Side-chain swaps in a minibinder against NrdR

The target was NrdR, a bacterial transcriptional repressor of ribonucleotide reductase genes. The site lay mostly toward the C-terminal end of the chain used here, where a partly hydrophobic helical surface sat beside an extended strand.

Target sequence: MKCPYCGARDARVIDSRELNGGESIRRRRECIACGRRFTTYERVEPIWLMVVKRDGRREPFDVGKLREGLRLALKKRPVSPDEIDRIVATVERELQSLGTSEVPSTLIGEIVLRELKQLDDVAYIRFASVYRRFADLEDLRREMEALGWRPRAAVTVDETS

Starting binder, 79 residues: DAELLFGKGNLFIVSYEKDGKELIIFILKRPGRVSVLVYPMVDIDVDVDKIVDAVVKDRKDYKKHKKLLKKALRIAFGQ

Modelled complex:
């Protein structure tokens, strides 16, 4: 580990502590050359893969973007903040298990939809309306019926009516 | 009470909440036509104008559809 003060590559660990339930390690280090102390953090290498968007664009998988999308889908819903972390961990785990360097954004969307369906029907429908590109009201009716929802009303009004 | 959850192209999704109960209102706009689906079957007093306002807030092209939307919502809620 290179010392951030003098550039020497020789520092000893003087303290180690587990953080976040063992997900990362905080280490206090002392440079042998200059005696100054600094802190480093160790964690498992983040998932590294490309997401292929519907229009063919590619971008790195971004946990922050996923988290923000879930926060928006769950806005004003009676759902624990910990459920966002659980869904993110589930997505990461399933993507890692594929062993590929690229995944379609539709796969990520389907994993999220599966988890949201078990969690909050409104968030599920909100998210699904973007990712499945519902073509008409019949597609929406089919999704609502699959959730077990019964319609209160279905009305169409024409200009000539 | 009313919140626009989604509004892209011809499809709008509005959440209406009152007294701990929630309705989801799906609105499909077509030339000279508005379709509305309301879920679920719960008894809530609805202020139709709040739903209309949530949909038309950012849309210049809604003048004619505003009348159709309000009519459809009044029928849907028996007003």
């Amino acid at each position: 580990m290179k010392c951030p003060y003098c550039g020497a590559r020789d520092a000893r660990v003087i303290d180690s502590r587990e953080l976040n339930g063992g997900e990362s390690i905080r280490r206090r280090r002392e440079c042998i050359a200059c005696g100054r102390r600094f802190t480093t953090y160790e964690r498992v290498e983040p998932i590294w893969l490309m997401v292929v968007k519907r229009d063919g664009r590619r971008e790195p998988f971004d946990v922050g973007k996923l988290r923000e999308g879930l926060r928006l889908a769950l806005k004003k819903r009676p759902v624990s903040p910990d459920e966002i972390d659980r869904i993110v961990a589930t997505v990461e785990r399933e993507l890692q298990s594929l062993g590929t360097s690229e995944v379609p954004s539709t796969l990520i969307g389907e994993i999220v939809l599966r988890e949201l369906k078990q969690l909050d029907d409104v968030a599920y429908i909100r998210f699904a309306s973007v990712y499945r590109r519902f073509a008409d009201l019949e597609d929406l009716r089919r999704e609502m019926e699959a959730l077990g929802w019964r319609p209160r009303a279905a009305v169409t009004v024409d200009e000539t009516s | 009470d009313a919140e626009l959850l989604f509004g892209k192209g011809n499809l709008f999704i509005v959440s209406y909440e009152k007294d701990g109960k929630e309705l989801i209102i799906f609105i499909l706009k077509r030339p000279g036509r508005v379709s509305v689906l309301v879920y679920p079957m719960v008894d809530i007093d609805v202020d139709v104008d709040k739903i209309v306002d949530a949909v038309v807030k950012d849309r210049k092209d809604y003048k004619k559809h505003k009348k159709l939307l309000k009519k459809a919502l009044r029928i849907a809620f028996g007003q």

All structures and effects on binding described here were computed, and none was measured.

At the start, the binder's fourth strand and the loop before it ran along target R152 to E159, joined by backbone hydrogen bonds. Binder F26 and L28, on the third strand, faced the helical surface around target L137, L140 and M144. Each step applied swaps to the incumbent, meaning the best binder so far.

Step 1 was Y39F, at the end of the fourth strand. The predicted outcome for binding, relative to the starting design, was a gain. Tyrosine had rested against target M144, W149, R150 and P151, and phenylalanine kept these neighbours while also reaching R141. Binder R30 gained a hydrogen bond to the backbone of target A135. The largely nonpolar pocket probably suited a ring with no hydroxyl to bury. This variant became the incumbent.

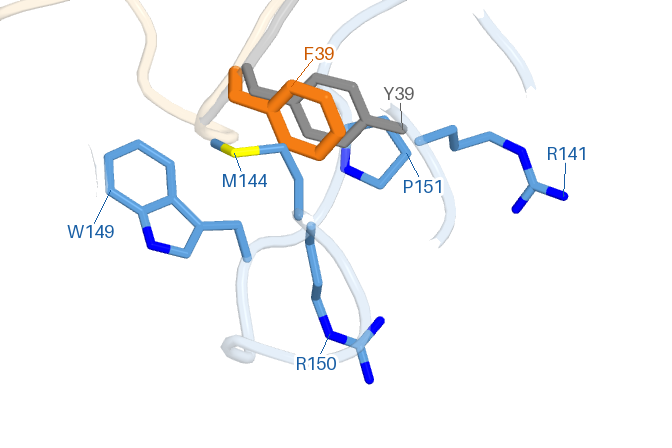
Y39F, with the old side chain in gray, the new in orange, and target R141, M144, W149, R150 and P151 in blue. Only one of the repeated predictions is pictured each time, with dashes for its possible hydrogen bonds; the text goes by what most predictions agree on, which may be fewer bonds.

Step 2 combined E3Q, R33W, S35M and P40Y. With these swaps, predicted binding went down. Binder E3 and R33 had formed salt bridges with target K76 and D158, and P40 had leaned on target W149. None of their replacements held a stable contact. Binder M35 met target D136 in place of serine's hydrogen bond to T156. The binder docked differently, perhaps for want of those polar anchors.

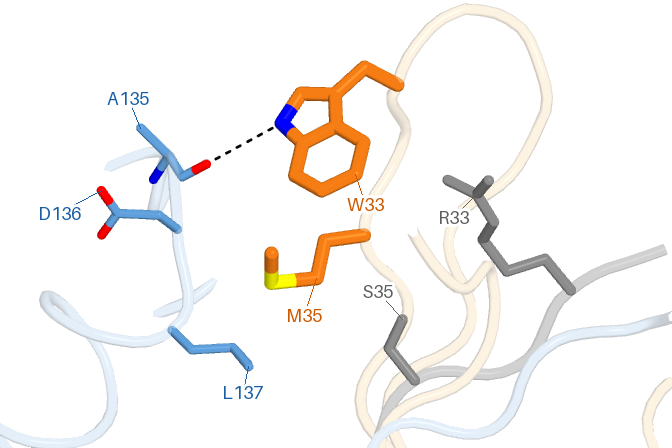
S35M and R33W near target A135, D136 and L137, with the old binder overlaid on the new pose.

Step 3 made V36W, L37Q, D43Y and I44D. This variant was predicted to bind worse. Binder V36 had paired with the backbone of target V155, and L37 had touched target R141 and A154. In a changed pose, the tryptophan lay against target F134 and L140, the glutamine found no partner, and both loop positions lost their faint contact with target R152. Disturbing the middle of the pairing strand was a plausible cause.

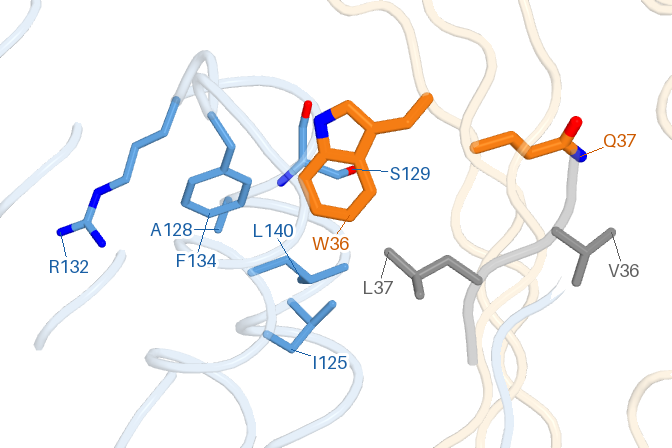
V36W and L37Q near target I125, F134 and L140, with the old binder overlaid on the new pose.

Step 4 introduced E22L, L37F, V38A and D43N. Afterward, the modelled binder held the target more loosely than the incumbent did. Binder position 22 traded a salt bridge with target R77 for contact with V122. Binder A38 kept the backbone bonds to target R152 and A153 but lost valine's packing there. Binder F37 added target L137, and N43 stayed peripheral. The lost charge pair and packing may have outweighed the additions.

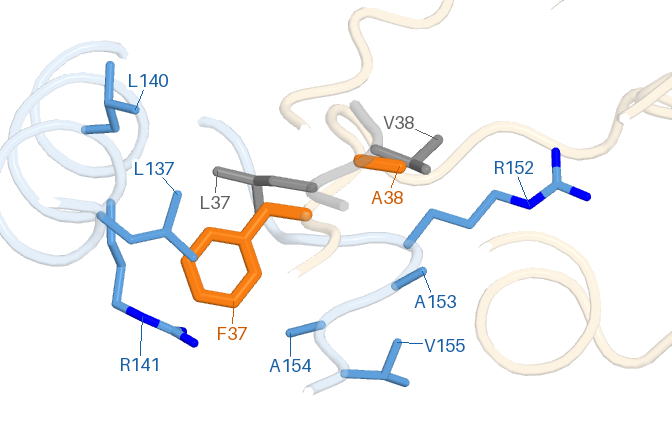
L37F and V38A with target L137, R141, R152, A153 and A154.

Step 5 paired F26D with F39N. The computed outcome against the incumbent was a large loss. Binder F26 had covered target I125, L140 and M144, while F39 filled the neighbouring pocket. The variant could not be placed reliably, so its contacts were unknown. Small polar side chains, which are costly to remove from water, were probably poor substitutes on this hydrophobic surface.

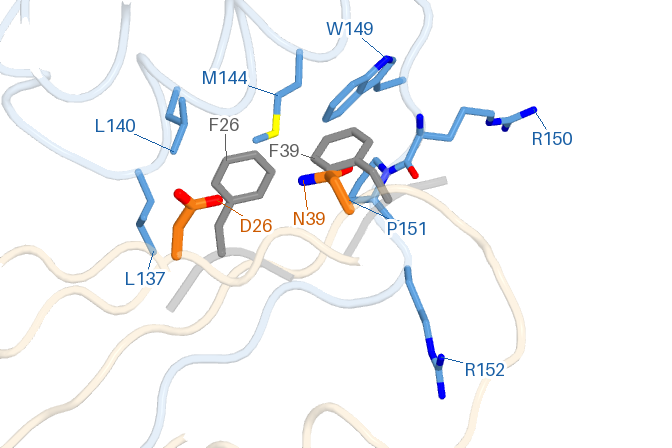
F39N and F26D with target L137, L140, M144 and W149.

Step 6 tried R33L and F39L. Making these swaps lowered predicted binding. The pose shifted, binder position 33 exchanged its salt bridge with target D158 for contact with R133, and binder L39 made no lasting contact. Hydrophobicity alone may not have been enough at position 39, although the lost salt bridge could also have been responsible.

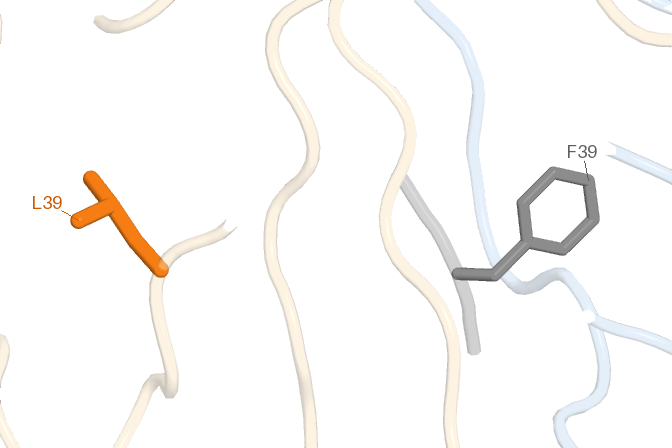
F39L with the old binder overlaid on the new pose and no target residue close enough to draw.

Step 7 brought in L5Q, G32I, V34D and I75W. The result was expected to bind far worse. Binder G32 and V34 had made backbone bonds to target E159 and V157, and both bonds vanished as the binder reoriented. Binder position 5 moved from the fringe of the target helix to T156, while W75 still touched target V155. Aspartate is a poor strand former and isoleucine lacks glycine's flexibility, so either could have undone this end of the pairing.

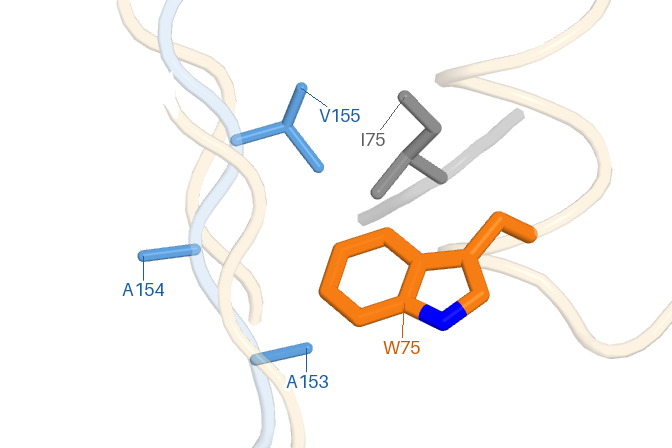
I75W near target A153, A154 and V155, with the old binder overlaid on the new pose.

Step 8 was P40M, in the loop after the fourth strand. After it, the binder was predicted to hold on about as tightly as the incumbent, which was kept. Proline's contact with target W149 disappeared, methionine found no replacement, and the pose changed. The contacts did not explain the even result.

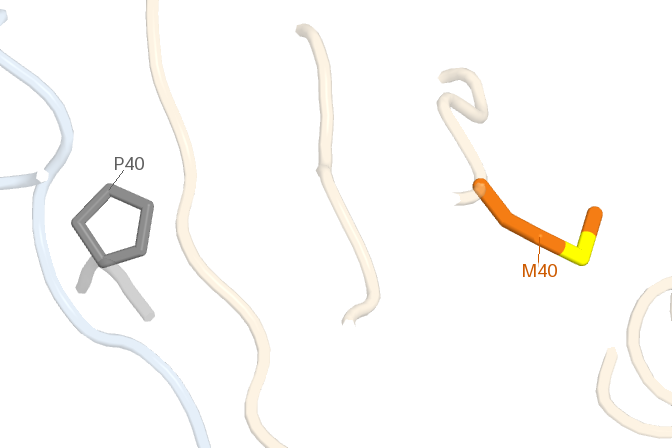
P40M with the old binder overlaid on the new pose and no target residue within drawing distance.

Step 9 combined E22R, F26G, R30M and I75F. For predicted binding, this was a loss. In a new pose, binder position 22 had left its salt bridge with target R77 and placed a positive charge beside target R152. Glycine abandoned the hydrophobic patch, methionine lost the hydrogen bond to target A135, and phenylalanine did not retain target V155. Charge repulsion and lost packing were both plausible contributors.

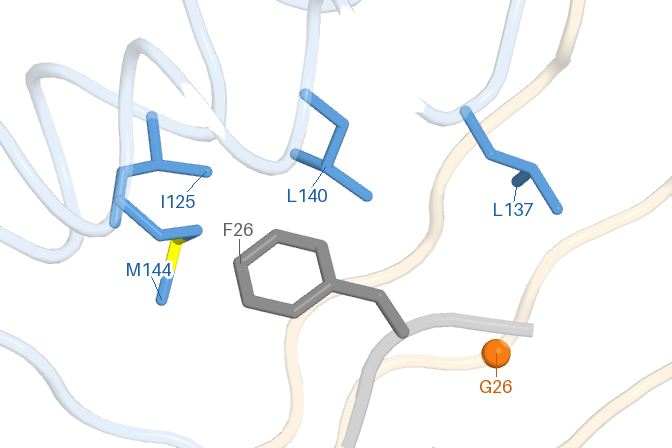
F26G with target I125, L137, L140 and M144.

Step 10 made F39N and M41D. Computed binding fell. Asparagine still reached target M144 and W149 but no longer R141, R150 or P151. Aspartate stayed beside target R152 without methionine's backbone bond to R150. The poorer coverage suggested that the pocket preferred a full ring, though the two swaps were not separated.

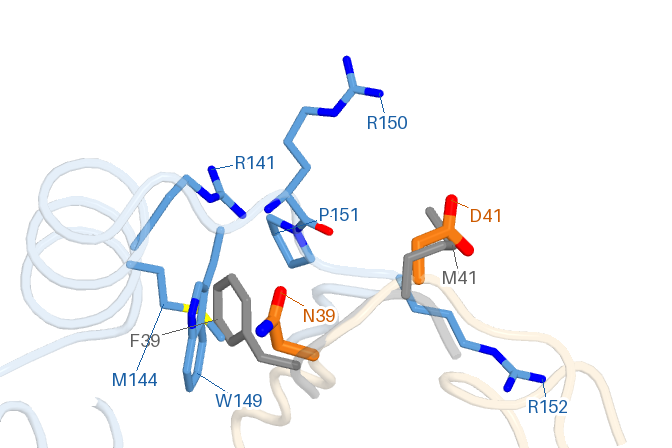
F39N and M41D with target R141, M144, W149, R150, P151 and R152.

Step 11 tried L37Y, F39N, P40L and F77L. This variant was modelled as binding far worse. The binder sat differently, with positions 37, 39 and 40 all disengaged from the target surface around R141, W149 and A154. Binder L77 only grazed target R152, where phenylalanine had been seated. Changing neighbouring contact residues together probably left little to fix the orientation.

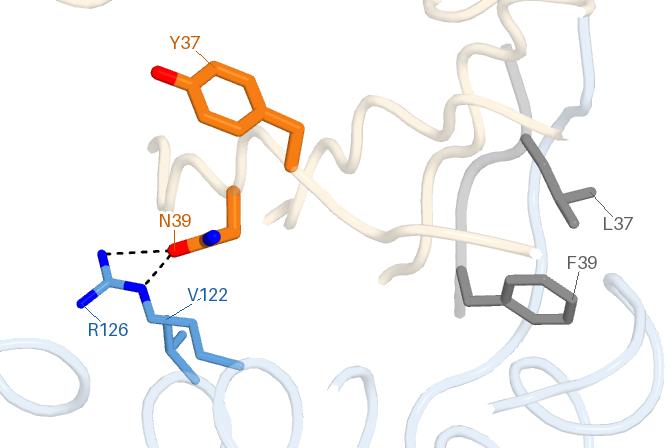
F39N and L37Y near target V122 and R126, with the old binder overlaid on the new pose.

Step 12 paired I13R with V34I. The predicted hold on the target became looser than the incumbent's. Binder I13, on the second strand, had brushed target R126 and S129, and arginine formed a hydrogen bond to S129. Binder I34 preserved the backbone pairing with target V157, while R33 lost its packing against target D158. These modest changes did not clearly account for the loss.

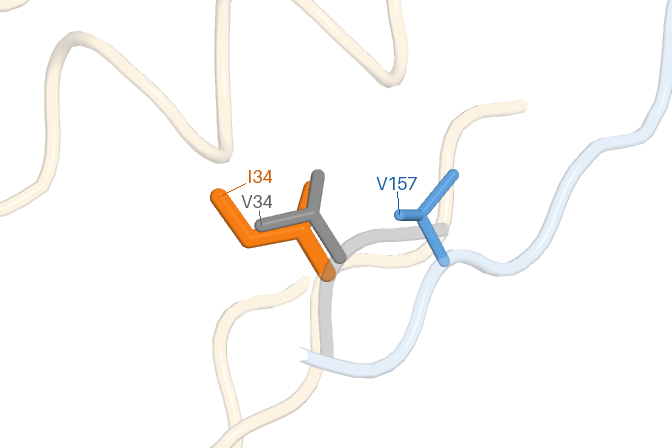
V34I beside target V157.

Step 13 introduced P40A and M41K. Compared with the incumbent, the predicted outcome was a gain. Alanine took over the backbone bond to target R150 and the contact with R152, both previously made by binder M41. Lysine lay against target W149, proline's former partner, and formed a salt bridge with target D121. Elsewhere, binder E3 switched its salt bridge from target K76 to R126. Removing proline may have freed the loop to place the new charge, but neither swap was tested alone. Both were carried forward.

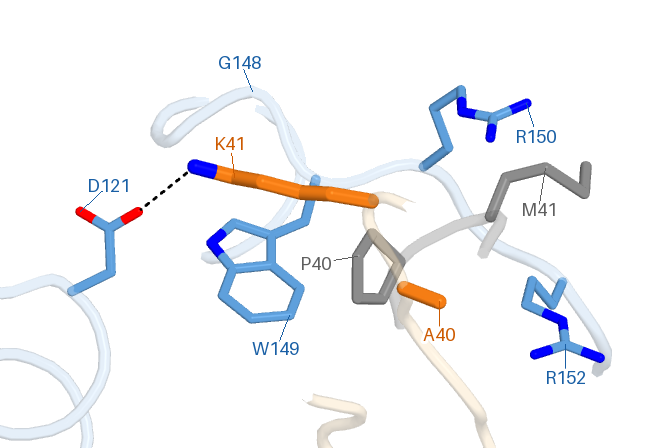
M41K and P40A near target D121, W149, R150 and R152, with the old binder overlaid on the new pose.

Step 14 made I13W and K41M. Predicted binding dropped sharply. In the incumbent, binder I13 now nestled against target I125 and L140, and K41 paired with target D121. No dependable pose emerged for the variant. Tryptophan may have been too bulky for that space, and methionine could not supply the salt bridge.

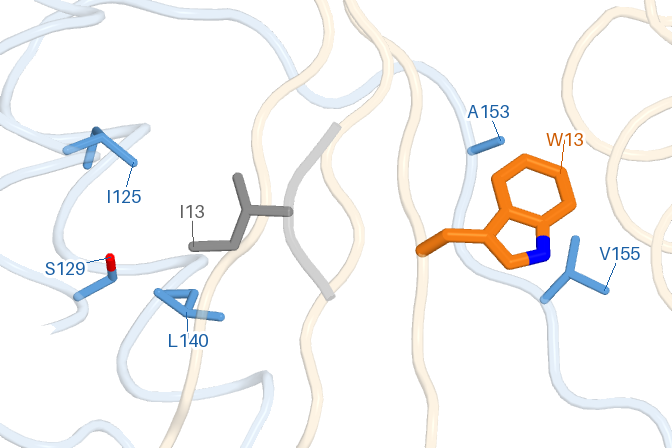
I13W near target I125, S129 and L140, with the variant overlaid on the earlier design's pose.

Step 15 was L23V, on the third strand. The variant was expected to bind about the same and was not adopted. Leucine had only skimmed target W149 and R152, and valine made no persistent contact, so this position seemed to contribute little.

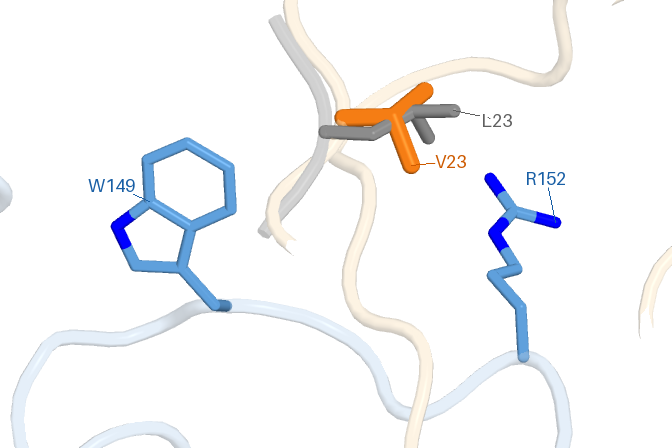
L23V with target W149 and R152.

Step 16 was I75K, in the binder's second helix. Afterward, the modelled grip was about as tight as the incumbent's, and the incumbent stayed. Lysine kept isoleucine's contact with target V155 and added V157. Its long hydrocarbon stem probably stood in for isoleucine against these valines.

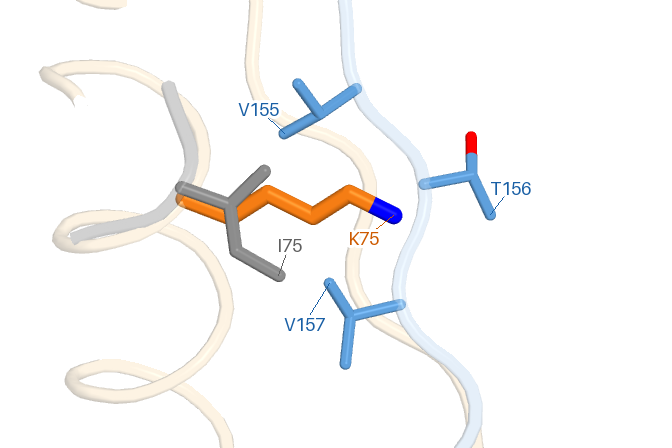
I75K with target V155, T156 and V157.

Step 17 combined F6Y and S35N. The computed outcome was a wash, and neither swap was kept. Tyrosine touched target S129 and V130 just as phenylalanine had. Asparagine retained serine's hydrogen bond to target T156 and also met L137. Both appeared to preserve the jobs of the residues they replaced.

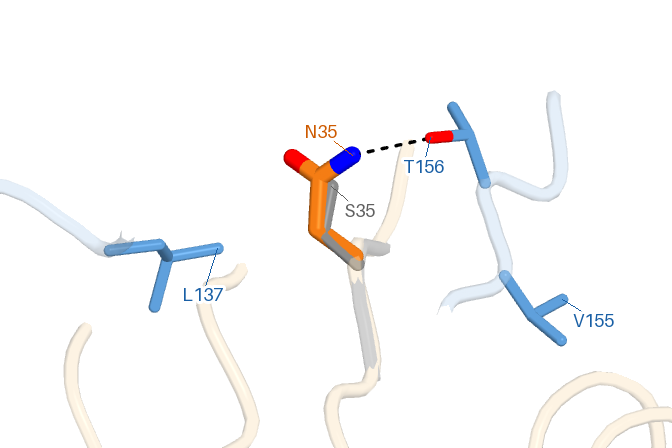
S35N with target L137, V155 and T156.

Step 18 tried F26L, L28E, V42E and I75K. With these swaps, predicted binding went up. Binder L26 kept target L140 and M144 and added L137. Binder E28 remained against target L137 and gained a hydrogen bond to its backbone, plausibly by accepting an exposed amide hydrogen at the start of that helix. Binder E42 remained marginal at target R152, and binder K75 stayed on target V155. Since I75K alone had been neutral, the gain probably involved the other swaps, though their shares were unknown. All four entered the incumbent.

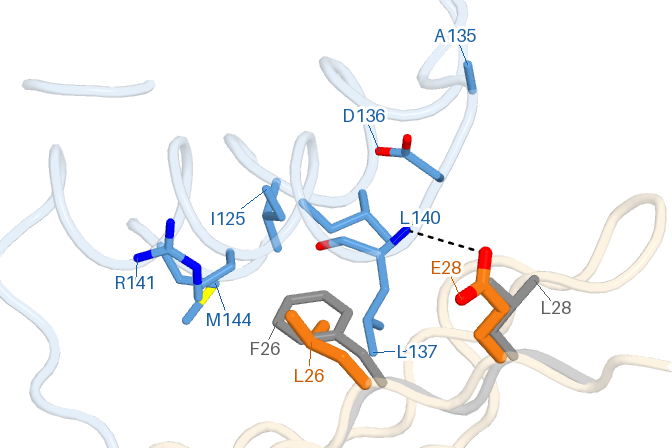
F26L and L28E with target D136, L137, L140 and M144.

Step 19 was S35T. This variant was predicted to bind about the same, so serine stayed. Threonine kept the hydrogen bond to target T156 and added contact with L137, much as asparagine had, without evident benefit.

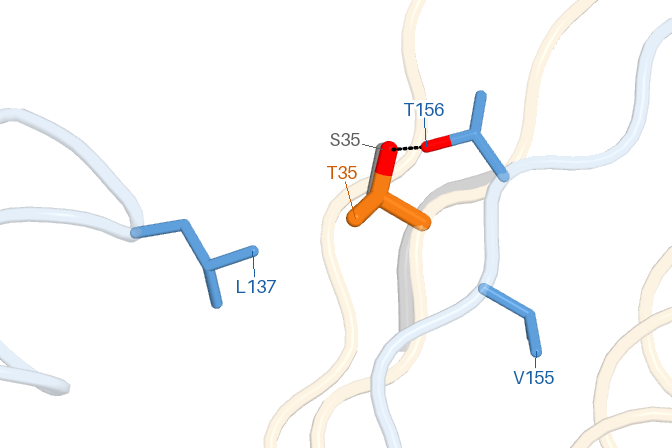
S35T with target L137, V155 and T156.

The best design overall came from step 18. It carried F26L, L28E, Y39F, P40A, M41K, V42E and I75K, had a confidently modelled interface, and was predicted to bind far better than the start.

Final binder: DAELLFGKGNLFIVSYEKDGKELIILIEKRPGRVSVLVFAKEDIDVDVDKIVDAVVKDRKDYKKHKKLLKKALRKAFGQ

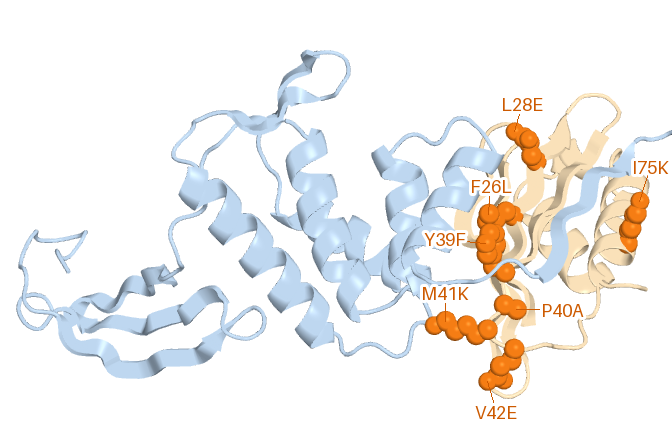
The final complex, with the target in pale blue, the binder in pale orange, and side chains that differ from the start as orange spheres.

The predictions favored a binder whose positions 32 to 40 paired backbone to backbone with target R150 to E159. Along that stretch, the best design had glycine at 32, valines at 34, 36 and 38, and leucine at 37. Serine, threonine and asparagine at binder 35 all served to hydrogen bond with target T156. Against the target's hydrophobic surface of L137, L140, M144 and W149, the predictions favored phenylalanine at binder 39, leucine or phenylalanine at 26, and isoleucine at 13.

Around that core, the favored design matched charges: binder E3 with target R126, E22 with target R77, R33 with target D158, and K41, following alanine at 40, with target D121. Binder E28 added a hydrogen bond to the target backbone, while binder positions 23 and 75 tolerated valine and lysine respectively. The losses all came from combined swaps, so the cautions were less certain for any one position. They argued against polar residues or glycine on the hydrophobic patch, removing the ring at 39, large side chains at 13, bulky or strand-weakening swaps along the paired segment, and giving up the flanking salt bridges.